Nanobody design against a lysozyme inhibitor LprI-like protein

The target is a lysozyme inhibitor LprI-like N-terminal domain-containing protein from Bacteroidota.

Target sequence: MNKIILSLLLTFSINCFSQTQAEINQKAYDIYDKADKNLNTVYQQILIKYKSDKLFVENLKKSQRIWITFRDAEMDMKYPNYPNYYYGSIQPTCRAIYLTELTESRIKNLTIWLNGIEEGDVCSGSVKTN

Starting nanobody, numbered sequentially along the chain: EVQLAESGGGLVEPGGSLRLSCAASGRVSIPAIMGWGRQAPGKQRELVATISRKGIELYVDSVKGRFTISRDNAKNTVYLQMNSLKPEDTAVYYCNAWYRIGDGPAQESWGQGTQVTVSS

Predicted structure:
């Protein structure tokens, strides 16, 4: 006795020691999950509102694919694969916070296409008037 | 090194309120993440709430809706406003900080604690 008992003892010891840190870490990722869902909602609403503008829609899809790659590269840049002792048990919270920041910045930018812009802006481009 | 000094604990009746304060000082005066933990008699220390430098607040379920964490970076201070206190909130409350010195690894500091007692 054997891997099961040893595994349970190790898991139990870790869980007792860091249970509320894991809960805090999960709460941080819940915030990111909400931001990610909000981004997807904004993106889909733009696709619907602009469906007759095929050139814009193609460019939006391309922009979003590139943004996802950028987001993941930003995460690797800010949090490289250093040894785990470098980051501490708070690291999942830190990662979730930065993911949320990147995602909310993208939401803010894309939301311009949903809100539209006041008539007369020569720089409005594809943004519809409100 | 970061020094943490808590204050604001005391005796309060169920349903009452207390506000805890924690001043941070030392080489890192504005730690990236600050928070509060608590330890009730005979129990392990548990985190209660954390707040990032930019104000992102995270709470464990047992206190969400009743406790509010905040920070004032100009004063290097974190606060815990505790409302609707219950006997099970009785514990020593500890200030917590995560920080780095220079390019070194992440470090965690805890304060000396302040007693909160909720009894009828």
């Amino acid at each position: 006795m054997n891997k099961i008992i040893l595994s349970l003892l190790l898991t139990f010891s870790i869980n007792c020691f860091s249970q509320t840190q894991a809960e805090i870490n999960q709460k941080a990722y819940d915030i990111y999950d909400k931001a990610d869902k909000n981004l997807n909602t904004v993106y889909q609403q733009i696709l619907i509102k602009y469906k007759s503008d095929k050139l814009f829609v193609e460019n939006l899809k391309k922009s979003q694919r590139i943004w996802i790659t950028f987001r993941d590269a930003e995460m690797d840049m800010k949090y490289p694969n250093y040894p785990n002792y470098y980051y501490g048990s708070i690291q999942p919270t830190c990662r979730a916070i930065y993911l949320t920041e990147l995602t909310e910045s993208r939401i803010k930018n894309l939301t311009i296409w949903l809100n539209g812009i006041e008539e007369g802006d020569v720089c409005s481009g594809s943004v519809k008037t409100n | 090194e970061v020094q943490l000094a808590e204050s604001g604990g005391g005796l309060v009746e169920p349903g009452g309120s207390l506000r805890l304060s924690c001043a941070a000082s030392g080489r890192v005066s504005i730690p990236a993440i600050m928070g509060w933990g608590r330890q009730a008699p005979g129990k392990q220390r548990e985190l209660v709430a954390t707040i990032s430098r930019k104000g992102i607040e995270l709470y464990v379920d047992s206190v969400k809706g009743r406790f509010t964490i905040s920070r004032d970076n100009a004063k290097n201070t974190v606060y815990l406003q505790m409302n609707s206190l219950k006997p099970e909130d009785t514990a020593v409350y500890y200030c917590n900080a995560w920080y780095r010195i220079g390019d070194g690894p992440a470090q965690e500091s805890w304060g000396q604690g302040t007693q909160v007692t909720v009894s009828s």

All structures and binding changes described here are computational predictions, not experimental observations.

1. What does I56V/L58N, in the binder's CDR2, do to the starting design? Result: a large predicted loss. In the start, I56 rests against target I97, and L58 against target I24, K27, A28 and I31. The variant cannot be placed on the target with confidence. A shorter valine and a polar asparagine probably cover these mostly nonpolar helix surfaces poorly. The start remains the reference, the design to beat.

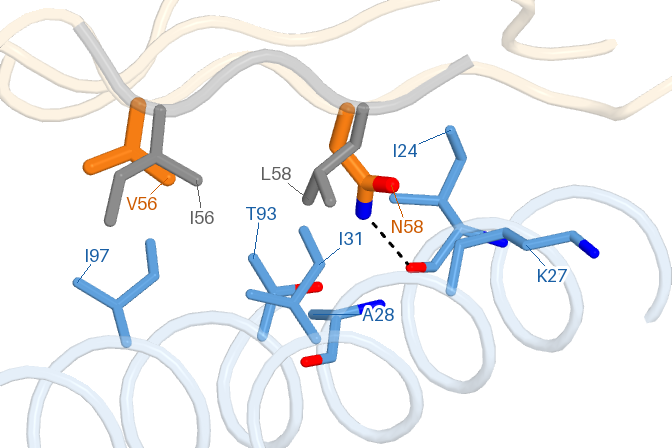
I56V/L58N near target I24, K27, A28, I31 and I97, with old side chains gray, new ones orange and target residues blue. Throughout, dashed lines are the polar contacts of just the one model drawn; the discussion ignores those that don't recur across predictions.

2. How does R100K/A106H, in CDR3, fare? Result: a predicted gain. K100 keeps the arginine's hydrogen bond to target Y86, though not its packing. H106 retains alanine's backbone pairing with target Y86 and its contact with Y87, and adds packing and a hydrogen bond at target G88. A ring that can also hydrogen-bond plausibly suits this loop's exposed backbone, although the two substitutions are not tested separately. Both enter the reference.

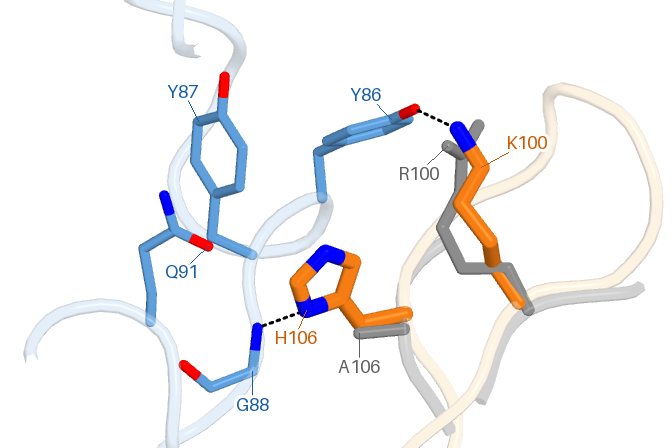
R100K/A106H beside target Y86, Y87 and G88.

3. What follows from L58F/Y59V in CDR2? Result: the predicted loss is large. F58 keeps leucine's contacts with target I24, K27 and A28 and reaches T93 and I97 as well. Position 59 only grazes the target as either tyrosine or valine. The added contacts do not explain the loss; the ring may crowd the site, or Y59 may support the binder's own fold. The reference stands.

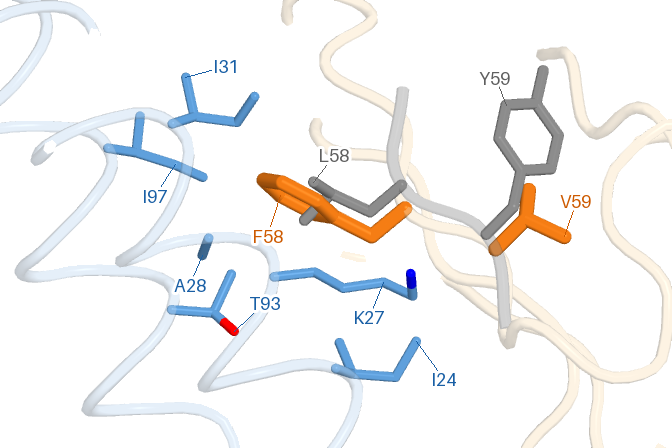
L58F/Y59V by target I24, K27, A28, T93 and I97.

4. What happens with S52N/W98E, spanning CDR2 and CDR3? Result: a large loss is predicted. In the reference, S52 just brushes target I97, while W98 lies against target I90 and hydrogen-bonds to S89. The variant has no reliable bound structure. Putting a charged glutamate in place of a broad ring beside an isoleucine is a likely cost, though N52 may contribute. Neither substitution is kept.

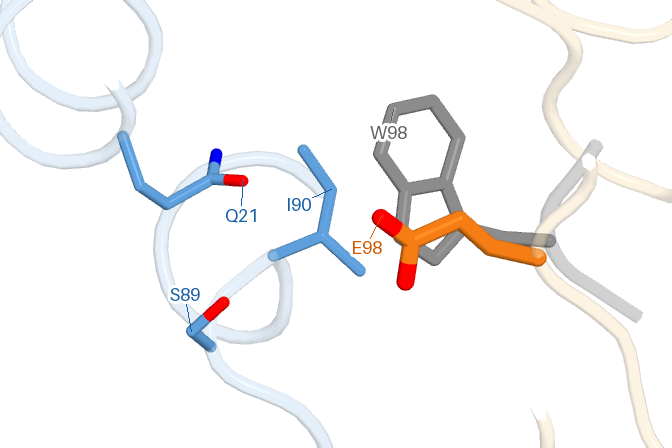
W98E near target S89 and I90.

5. How does A32S/I33F, in CDR1, compare with the reference? Result: the variant brings a predicted gain. Position 32 has no lasting target contact before or after. Where I33 touches only target I90, F33 spreads across I90, T93, C94 and I97, suggesting that a flat nonpolar ring fits this helix face. Binder D103 also gains a backbone hydrogen bond to target Y86, while the salt bridge from binder K54 to target E101 disappears. This variant becomes the reference.

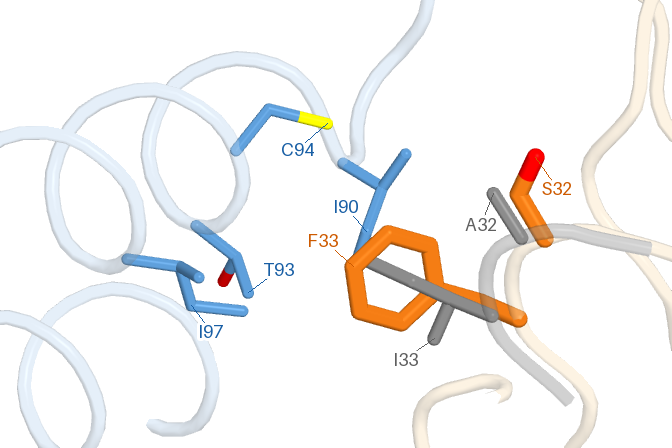
A32S/I33F alongside target I90, T93, C94 and I97.

6. What is the effect of F33M/Y59H, in CDR1 and CDR2? Result: a predicted loss. M33 holds only target I90, giving up T93, C94 and I97, and H59 is as peripheral as the tyrosine. Binder K54 regains its salt bridge and binder T50 meets target I24, yet these do not compensate. A flexible methionine seems a poor stand-in for the ring. The reference is unchanged.

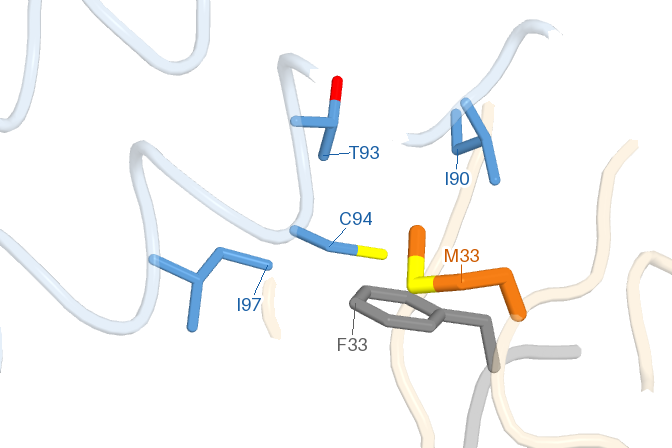
F33M with target I90, T93, C94 and I97.

7. Where does F33I/H106A, which restores two starting residues, leave the design? Result: with a large predicted loss. Position 33 shrinks back to touching target I90 alone. A106 keeps the backbone pairing with target Y86 but loses both interactions with G88. Since S32 and K100 are still present, at least one of the two rings evidently matters, and the reference retains both.

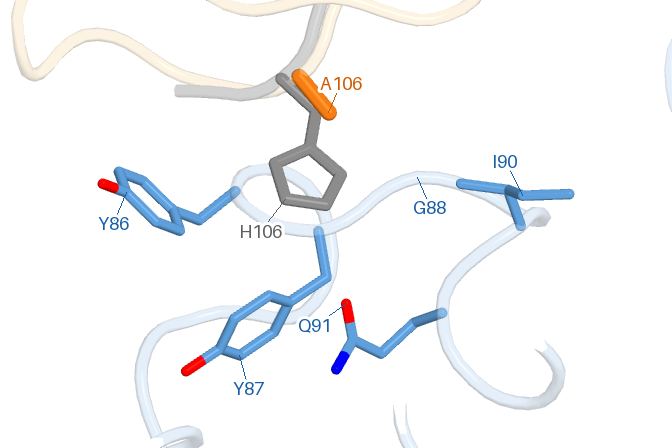
H106A next to target Y86, Y87 and G88.

8. What does T50S/Y59R do in CDR2? Result: the prediction is a loss. T50 lightly touches target I24 and I90, whereas S50, a methyl group smaller, brushes only I24. R59, like the tyrosine, skims target I24 and K27. Binder L47 and V60 lose packing on target F17 and T20 respectively, so the effect may be indirect; the substituted positions themselves explain little. The variant is set aside.

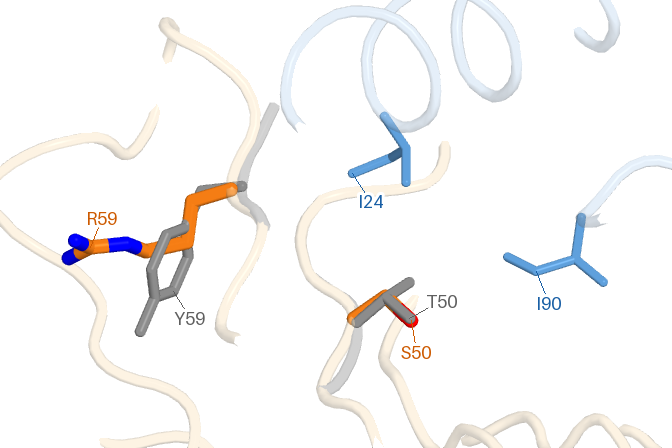
T50S/Y59R near target I24 and I90.

9. How does the design respond to I30N/E108F, in CDR1 and CDR3? Result: a gain is predicted. Neither residue at position 30 makes a steady target contact. E108 hardly reaches target F17 and S89, but F108 packs against F17, and an aromatic neighbor likely suits that ring better than a carboxylate does. Binder K54 also recovers its salt bridge to target E101, and N30's share is unknown. Both substitutions join the reference.

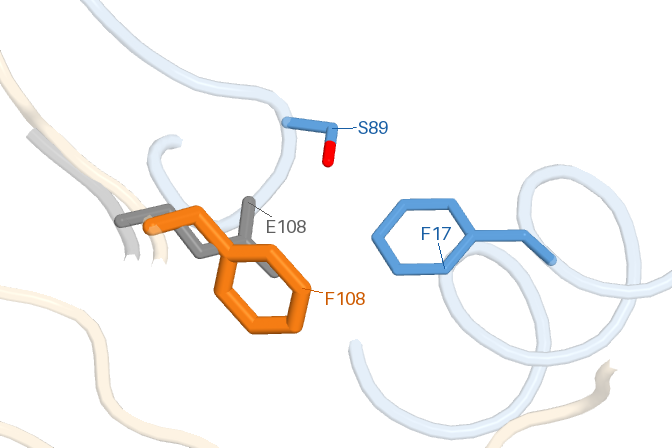
I30N/E108F, seen at position 108 beside target F17 and S89.

10. What comes of T50G/S52M in CDR2? Result: a large predicted loss. In the reference, T50 now packs against target I24, and S52 sits at the edge of target I97. No dependable complex emerges for the variant. Glycine removes the side chain that meets I24 and may loosen the strand, while methionine may need more room than serine leaves. The reference stays.

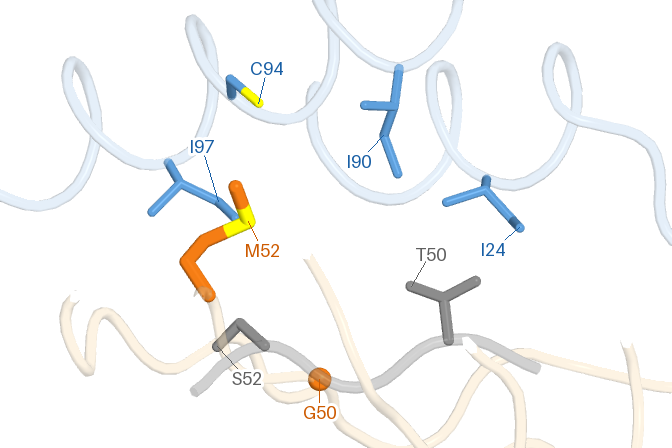
T50G/S52M among target I24, I90, C94 and I97.

11. What about S52T/P105Y, in CDR2 and CDR3? Result: here the predicted loss is large. Beforehand, S52 is marginal to target I97 and P105 leans on target Y86; afterward, the binder's placement is too uncertain to assign contacts. Proline may help shape CDR3. Alternatively, position 52 may tolerate little extra bulk, which would also fit the asparagine and methionine variants. Neither substitution is adopted.

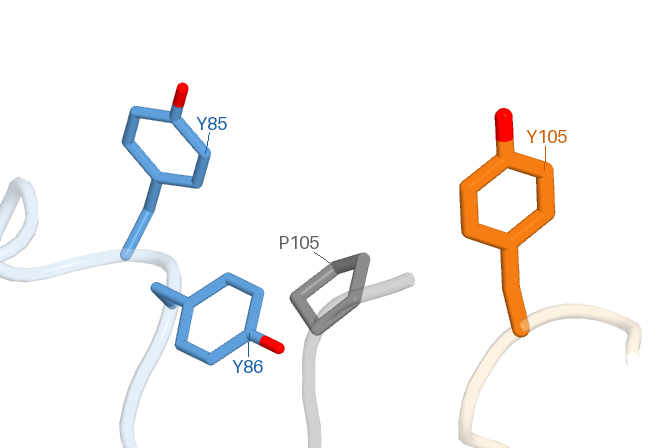
P105Y near target Y85 and Y86, with the variant laid onto the reference's pose.

12. How does L58M/H106L, in CDR2 and CDR3, perform? Result: it gives a large predicted loss. M58 keeps leucine's contacts and adds target T93. L106, however, only grazes target G88 and I90, losing histidine's backbone pairing with Y86, its packing on Y87 and its hydrogen bond to G88. Binder D103 also lets go of target Y86. A weakened hold on this loop is the likelier cause, and the reference remains.

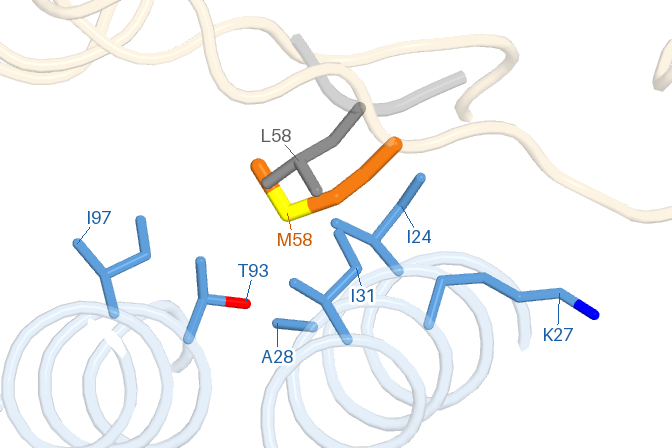
L58M against target I24, K27, A28 and T93.

13. What changes with F33P/G104T, in CDR1 and CDR3? Result: the model predicts a large loss. P33 touches only target I90 out of the four residues that phenylalanine covers. T104, like glycine, scarcely meets target Y86, but neighboring binder D103 loses its hydrogen bond there. Reduced helix coverage probably hurts, and threonine may restrict a turn that glycine allows. Neither is carried forward.

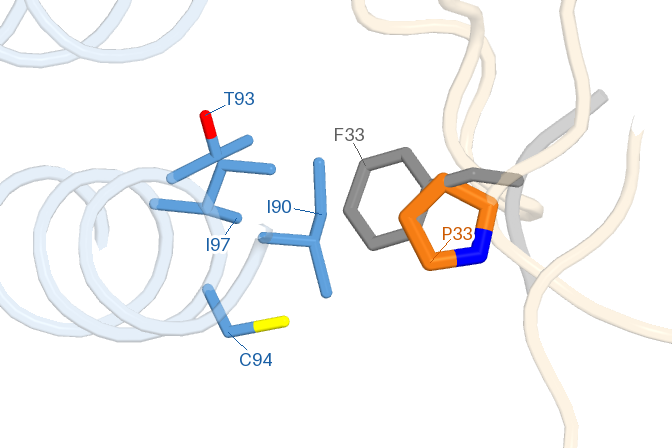
F33P facing target I90, T93, C94 and I97.

14. What does P105I/H106V do in CDR3? Result: a predicted loss. I105 packs on target Y86 as proline does. V106 preserves the backbone pairing and lies against target Y86 and Y87, but loses histidine's contacts with G88, and binder D103 again loses its hydrogen bond. Nonpolar packing apparently cannot replace these polar links. The reference is retained.

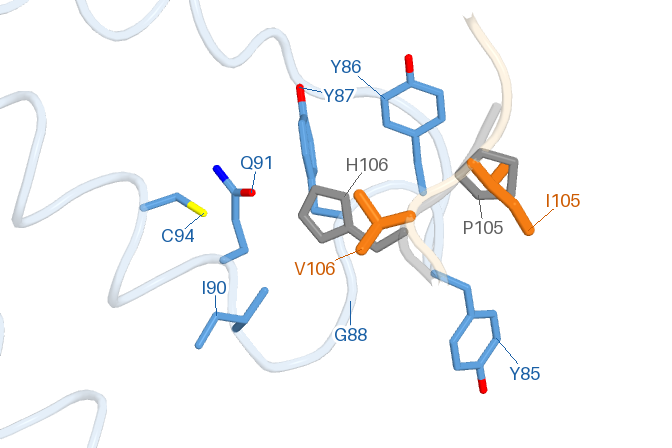
P105I/H106V along target Y85, Y86, Y87 and G88.

15. How does F33W/H106M, in CDR1 and CDR3, fare? Result: a large loss in predicted binding. Although bigger than phenylalanine, W33 covers less, touching target I90 and T93 but not C94 or I97. M106 keeps the backbone pairing with target Y86 and packs on G88, but loses the Y87 contact and the hydrogen bond to G88. Shape and hydrogen bonding seem to count for more than bulk. Neither substitution is kept.

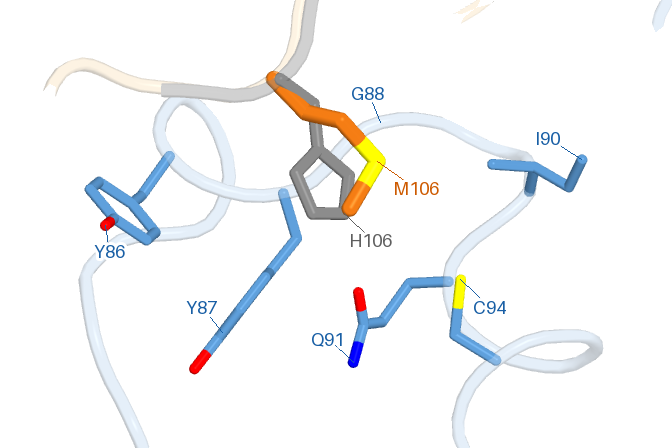
F33W/H106M, seen at position 106 by target Y86, Y87 and G88.

The best design overall is variant 9, which carries I30N/A32S/I33F/R100K/A106H/E108F. It shows a large predicted gain over the start, and its interface is confidently modelled.

Final sequence: EVQLAESGGGLVEPGGSLRLSCAASGRVSNPSFMGWGRQAPGKQRELVATISRKGIELYVDSVKGRFTISRDNAKNTVYLQMNSLKPEDTAVYYCNAWYKIGDGPHQFSWGQGTQVTVSS

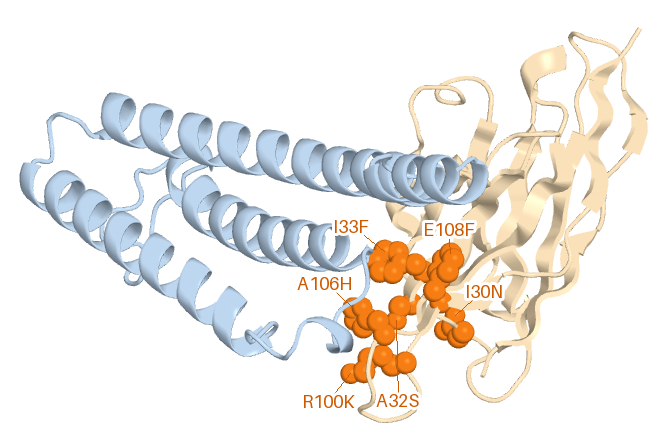
The whole final complex, with the target pale blue, the binder pale orange and side chains that differ from the start as orange spheres.

What does this target want from a binder? The predictions favor phenylalanine at binder position 33, covering target I90, T93, C94 and I97. They favor histidine at 106, pairing its backbone with target Y86 while hydrogen-bonding to G88, and an aromatic ring at 108 against target F17. Because substitutions come in pairs, each of these preferences is an inference.

The supporting contacts are largely nonpolar: binder I56 on target I97, L58 on target I24, K27 and A28, W98 on target G88 to I90, and P105 on target Y86. Binder framework residues L47 and V60 cover target T20 and I24. Salt bridges join binder K54 to target E101 and binder D61 to target K27, and binder K100 hydrogen-bonds to target Y86.

The predictions disfavor every tested alternative to F33 or H106, along with variants that shrink T50, enlarge S52, put a charge at 98, or replace L58, Y59 or P105. They favor side chains that match the target's shape and keep the hydrogen bonds to its Y86 to G88 loop over those that merely add bulk or contacts.